# A nanobody against a DUF1059 domain-containing protein

The starting design is a nanobody that sits against a largely helical, methionine-rich face of its target, a DUF1059 domain-containing protein from Actinomycetota. Every structure and binding verdict here is a prediction from a modelled interface, not a measurement.

Target: MKSMTCNQLGGACEQIFSGETFDELASQSQRHGKEMFGANDGPHMAAMGKMMELMNSGEMDSWMAARKAEFEAL

Starting design: EVQLVESGGGLVQAGGSLRLSCAASGRTISNWVLGWFRQAPGKERTFVARILSVFKLIYYADSVKGRFTISRDNAKNTVYLQMNSLKPEDTAIYYCAAQRLTPDESNYVYWGQGTQVTVSS

Structure prediction before any mutation:
Amino acid sequence: MKSMTCNQLGGACEQIFSGETFDELASQSQRHGKEMFGANDGPHMAAMGKMMELMNSGEMDSWMAARKAEFEAL
Amino acid sequence: EVQLVESGGGLVQAGGSLRLSCAASGRTISNWVLGWFRQAPGKERTFVARILSVFKLIYYADSVKGRFTISRDNAKNTVYLQMNSLKPEDTAIYYCAAQRLTPDESNYVYWGQGTQVTVSS
Repeated sequence: MKSMTCNQLGGACEQIFSGETFDELASQSQRHGKEMFGANDGPHMAAMGKMMELMNSGEMDSWMAARKAEFEAL
Repeated sequence: EVQLVESGGGLVQAGGSLRLSCAASGRTISNWVLGWFRQAPGKERTFVARILSVFKLIYYADSVKGRFTISRDNAKNTVYLQMNSLKPEDTAIYYCAAQRLTPDESNYVYWGQGTQVTVSS
């Protein structure tokens, strides 16, 4: 059982996601992001803007790999 | 710098369907938050649906879930609203909205002129 926060996974809050695999945490984070998108939550929309910049600069894959490595080291 | 033009509105009987289109010009909006809002006579403009397809995010107002579908065609720089099982309560002017997603909390939204949808009983 390993835990990471919304903030650590590209969000904007300290909500904790827990699971046995990184994919489980990523799924929880994606579900939370959808809820925040529906609410048009300012901080989370800004965080999505930062993720968009990573995607546009070609850095998304390396960013995600670093998050997975952090998960595995827990 | 972005112009939005809605089309596809009209008069339809309850239970019927319509497909709204919103064509964007001026710049490509493929990475933007796109959406539909509506304003019924004498009411405030309300949210209907929004999409951010690069992150596979779609959200609907509760009143339209299961009946309306938002989608987009990046090659045509166009967003759609498929409206099925229409009810008289869906009567409104429907507005297309586009918002560029930024790392700060900027909220600037481009709006279309609107297209009238009238659902008769």

Residues are numbered sequentially along each chain. The binder's CDR1 and CDR2 loops surround target Phe37 and cover Met48, Met51, Met52 and Met55, while CDR3 runs from target Gly42 to Glu53. Each design makes replacements in the template, meaning the best binder so far.

## CDR2 and its neighbours

Q: Binder Arg50 packs against target Phe37 and Asn40, hydrogen-bonding to Asn40 and the Phe37 backbone. Leu101 touches target Met45 and Met48. Is R50H with L101W likely to hurt the interaction?

A: Yes, the predicted loss is large, and no reliable pose emerges. Histidine may be too short or tryptophan too bulky; this design cannot separate them.

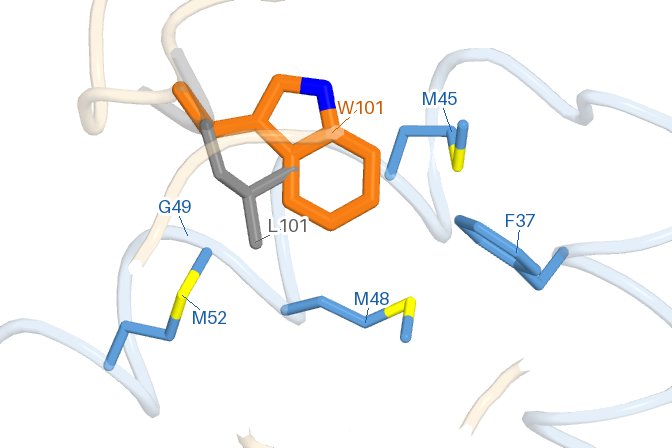
L101W near target Phe37, Met45, Met48, Gly49 and Met52, with the old side chain gray, the new one orange and the target blue. Dashes in these pictures mark polar contacts in a single prediction; the discussion ignores those that don't recur across predictions.

Q: Binder Phe55 rests on target Met51, Met52 and Met55. Does a design combining F55M with R50L, at the arginine beside target Phe37, hold on more tightly?

A: Seemingly not; its predicted grip loosens greatly, and its placement is uncertain. Leucine cannot make arginine's side-chain hydrogen bonds, though losing the aromatic ring may also matter.

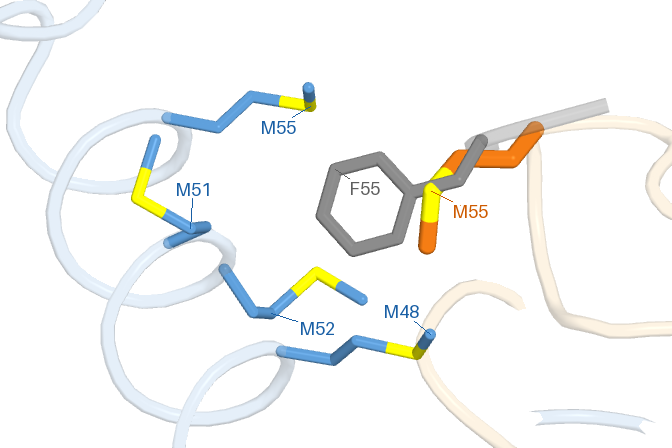
F55M laid onto the earlier pose, beside target Met48, Met51, Met52 and Met55.

## CDR3 and the edge of CDR1

Q: Binder Glu105 touches target Gly42 and Pro43, while Ser106 has no stable partner. After E105D and S106G, does the binder attach better?

A: Yes, it is predicted to, and this becomes the template. Asp105 only grazes target Gly42 and Leu101 leaves Met48, but the Gly106 backbone hydrogen-bonds to target Asn40. Glycine's flexibility may allow that approach, although neither replacement is tested alone.

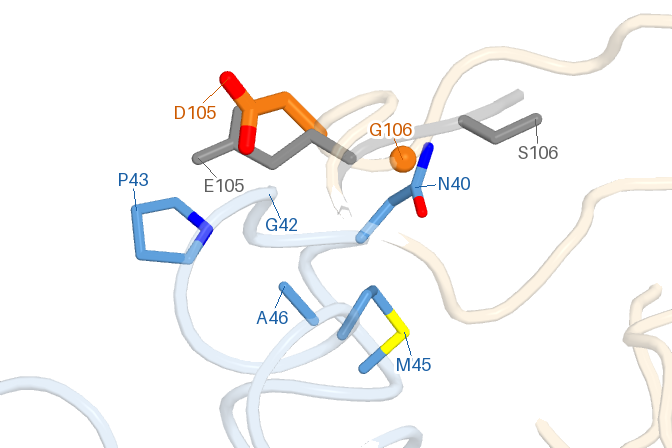
E105D and S106G near target Asn40, Gly42, Pro43, Met45 and Ala46.

Q: Binder Pro103 initially touches target Gly49, Lys50 and Glu53, but has no lasting contact in this template. Is P103S a gain, a loss or neutral for binding?

A: A predicted gain, and it is carried forward. Ser103 merely brushes target Gly42 and Ala46, so the benefit may come from freeing the loop of proline's rigid ring.

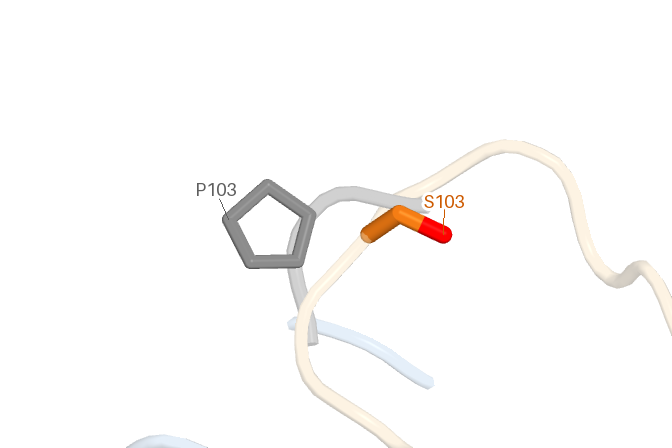
P103S, with no target residue close enough to draw.

Q: Binder Asn31 touches target Met52. Ser103 skims target Gly42 and Ala46, and Asp104 skims those and Pro43. Do N31R, S103T and D104E together hurt binding?

A: No, they are predicted to help, and all three enter the template. Arg31 keeps Met52 and reaches target Asn56, Glu104 settles against Pro43, and Thr103 keeps the same faint contacts. Longer side chains plausibly extend the interface, but the credit cannot be divided.

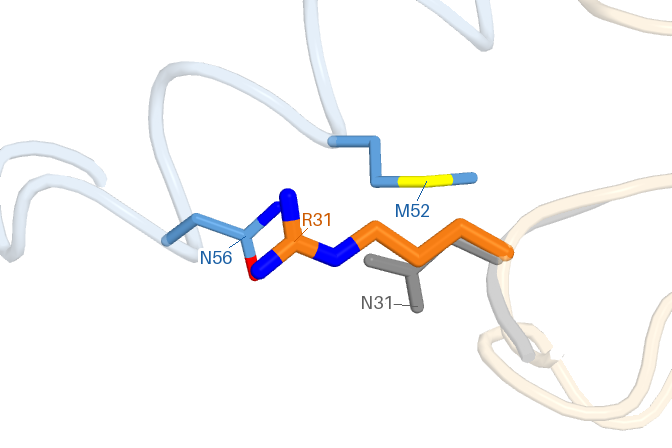
N31R beside target Met52 and Asn56.

Q: Binder Val109 has no regular contact with the target. Is binding better after V109D, or not?

A: Not better; the prediction is about unchanged, so the template stays. Aspartate finds no partner either, which probably makes its charge harmless.

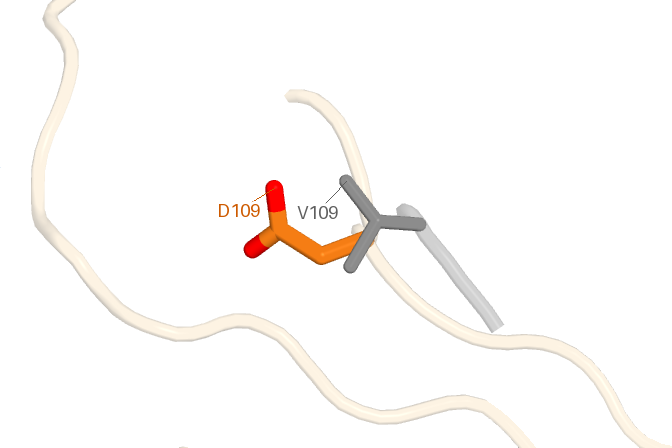
V109D, with no target residue within drawing range.

## The Phe37 patch and the methionine surface

Q: Binder Arg50 still bridges target Phe37 and Asn40. Could you say whether R50G alone is likely to hurt the interaction?

A: Yes, the prediction is far worse, with no trustworthy pose. Glycine has no side chain to supply the packing or hydrogen bonds, which suggests that Arg50 anchors the binder.

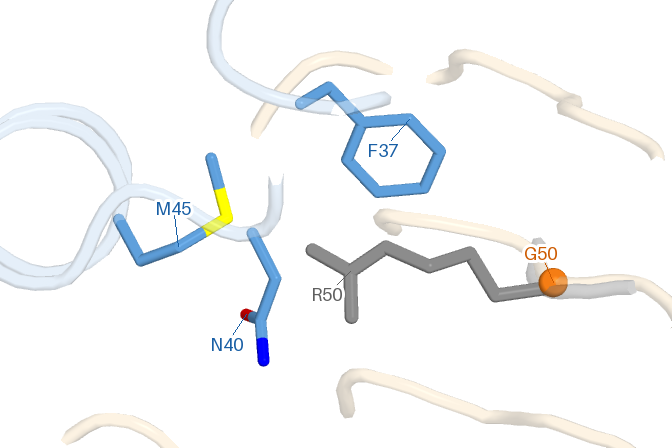
R50G laid onto the earlier pose, near target Phe37, Asn40 and Met45.

Q: Binder Ile29, in CDR1, makes no consistent target contact. Does the I29T design hold on more tightly?

A: Seemingly not; its predicted grip stays similar, and the template stands. Threonine also stays out of the interface, and the loop apparently tolerates the added polarity.

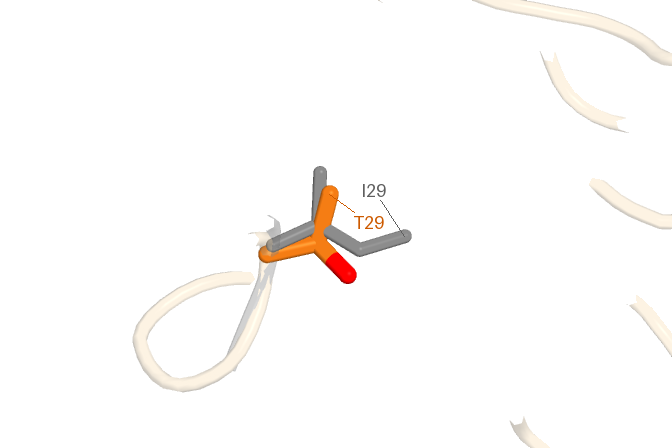
I29T, with no target residue near enough to show.

Q: Binder Leu57 lies against target Lys34, Phe37 and Met48, Leu101 against target Met45 and Gly49, and the Gly106 backbone bonds to target Asn40. After L57H, L101F and G106S, does the binder attach better?

A: No, it is predicted to attach far less well, and no convincing pose remains. Polarity at 57, bulk at 101 or a stiffer backbone at 106 could each contribute.

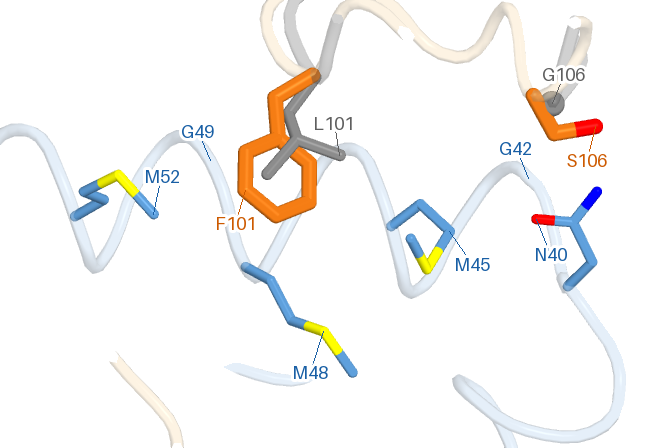
L101F and G106S near target Asn40, Gly42, Met45, Met48, Gly49 and Met52.

Q: Binder Arg31 lies along target Met52 and Asn56. How would you label R31K: gain, loss or neutral?

A: Neutral in the prediction, so arginine stays. Lysine keeps both contacts and adds a hydrogen bond to Asn56 without evident benefit. Either long, positive side chain seems to suit.

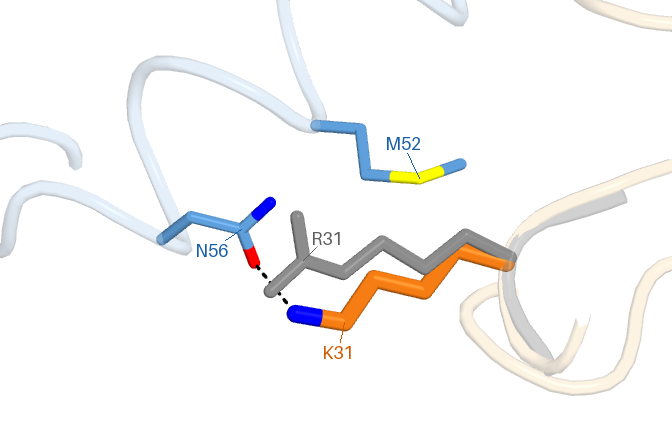
R31K beside target Met52 and Asn56.

Q: Binder Thr28 has no persistent partner on the target. Does T28D hurt binding?

A: No, predicted binding is essentially unchanged, and the template is kept. Asp28 likewise touches nothing steadily. Leu101 regains target Met48, to no apparent advantage.

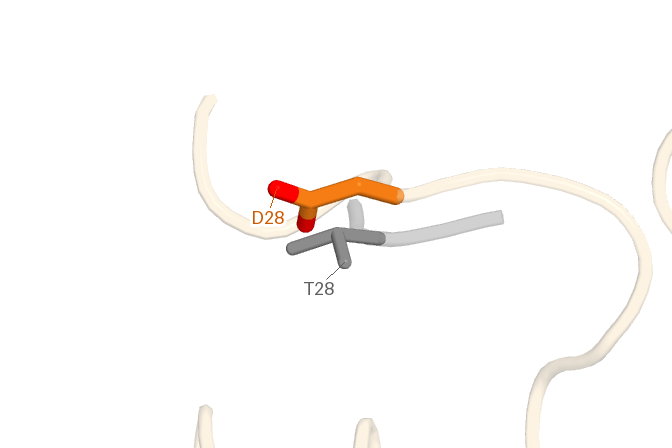
T28D, with no target residue close enough to appear.

Q: Binder Leu101 nestles against target Met45 and Gly49. Is binding better after L101R, or not?

A: Not better; it is predicted to be much worse. Arg101 only grazes target Gly49 and Met52. Binder Glu104 loses Pro43, and Arg50 trades its hydrogen bond to target Asn40 for one to the Gly38 backbone. A long, charged side chain probably fits this nonpolar patch poorly.

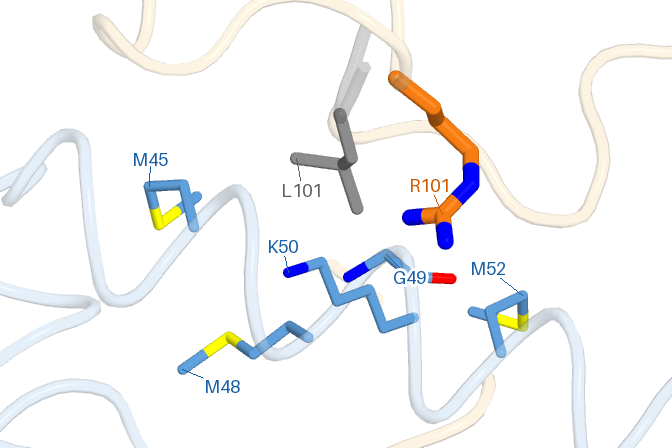
L101R near target Met45, Met48, Gly49, Lys50 and Met52.

Q: Binder Arg50 both packs and hydrogen-bonds at target Phe37 and Asn40. Would you expect R50F to hurt the interaction?

A: Yes, predicted binding falls sharply, and the pose is unresolved. Phenylalanine offers bulk but no side-chain hydrogen bonds, so filling the space seems insufficient.

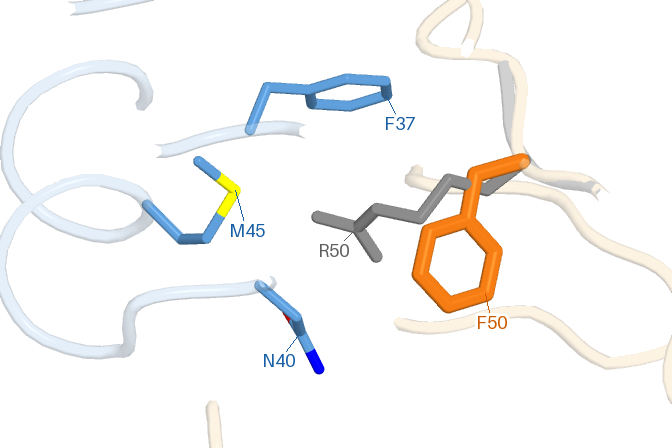
R50F laid onto the earlier pose, near target Phe37, Asn40 and Met45.

## The rim of the interface

Q: Binder Arg31 touches target Met52 and Asn56, Thr103 brushes target Gly42 and Ala46, and Asn107 has no stable contact. Does a design with R31N, T103P and N107L hold on more tightly?

A: Seemingly not; its predicted grip is far weaker. Asn31 keeps Met52 and hydrogen-bonds to Asn56, while Leu107 finds no partner. Pro103 meets target Gly49, Lys50 and Glu53, but binder Gln99 and Gly106 lose their bonds to target Asn40, and Glu104 loses Pro43. Proline may redirect the loop, consistent with the P103S result, though it is not isolated here.

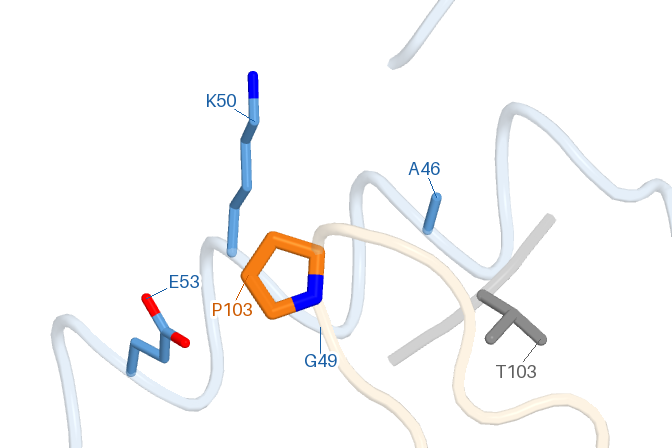
T103P near target Ala46, Gly49, Lys50 and Glu53, with the old binder laid onto the new pose.

Q: Binder Thr28 and Asn107 lack steady partners, and Thr103 lightly touches target Gly42 and Ala46. After T28D, T103S and N107R, does the binder attach better?

A: No, it is predicted to attach about as before, leaving the template unchanged. Ser103 keeps the light contacts, Asp28 and Arg107 gain none, and Leu101 recovers target Met48. Either small hydroxyl side chain appears acceptable at 103.

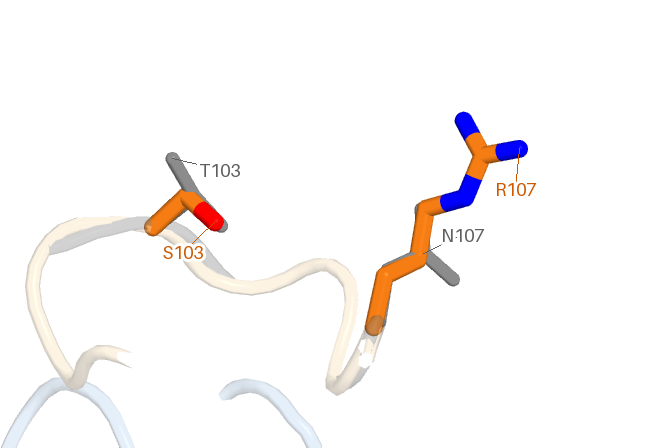
T103S and N107R, with no target residue near enough to draw.

Q: Binder Tyr59 covers target Phe37 and Gly38. Is Y59S a gain, a loss or neutral?

A: Predicted neutral, so tyrosine stays. Ser59 touches only Phe37, and Arg50 switches a hydrogen bond from target Asn40 to the Gly38 backbone. The ring seems dispensable, and arginine apparently tolerates this change of partner.

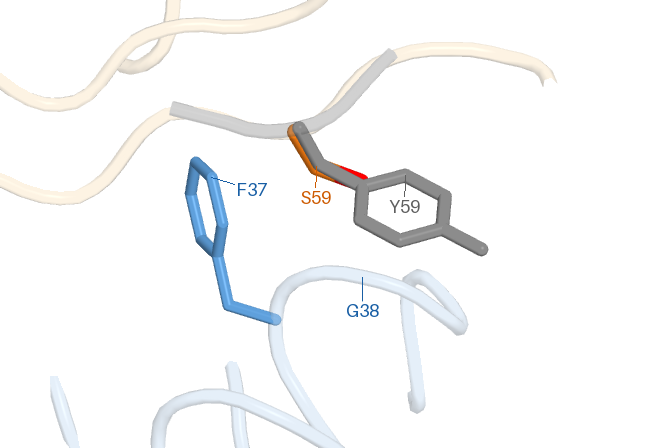
Y59S beside target Phe37 and Gly38.

## What the target wants

The best design carries N31R, P103T, D104E, E105D and S106G. Its predicted binding is far better than that of the start, with moderate confidence in the modelled interface.

Best design: EVQLVESGGGLVQAGGSLRLSCAASGRTISRWVLGWFRQAPGKERTFVARILSVFKLIYYADSVKGRFTISRDNAKNTVYLQMNSLKPEDTAIYYCAAQRLTTEDGNYVYWGQGTQVTVSS

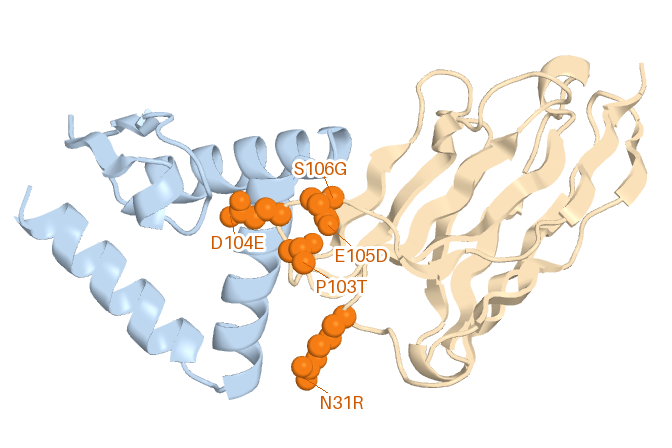
The whole final complex, with the target pale blue, the binder pale orange and side chains that differ from the start as orange spheres.

The predictions favor arginine at binder position 50, hydrogen-bonding around target Phe37 and Asn40, and leucine at 101 against target Met45. The binder's nonpolar Val33, Leu52, Val54, Phe55 and Leu57 cover Phe37 and the methionines, though none is tested alone.

In CDR3, the predictions favor serine or threonine at 103, within a loop that lets Gln99 and the Gly106 backbone reach target Asn40 and Glu104 meet Pro43. Arginine or lysine suits position 31, while the replacements tried at 28, 29, 59 and 109 matter little.

The predictions argue against replacing Arg50 and against putting arginine at 101 or proline at 103. Aromatic rings at 101 are also suspect, although they appear only alongside other replacements.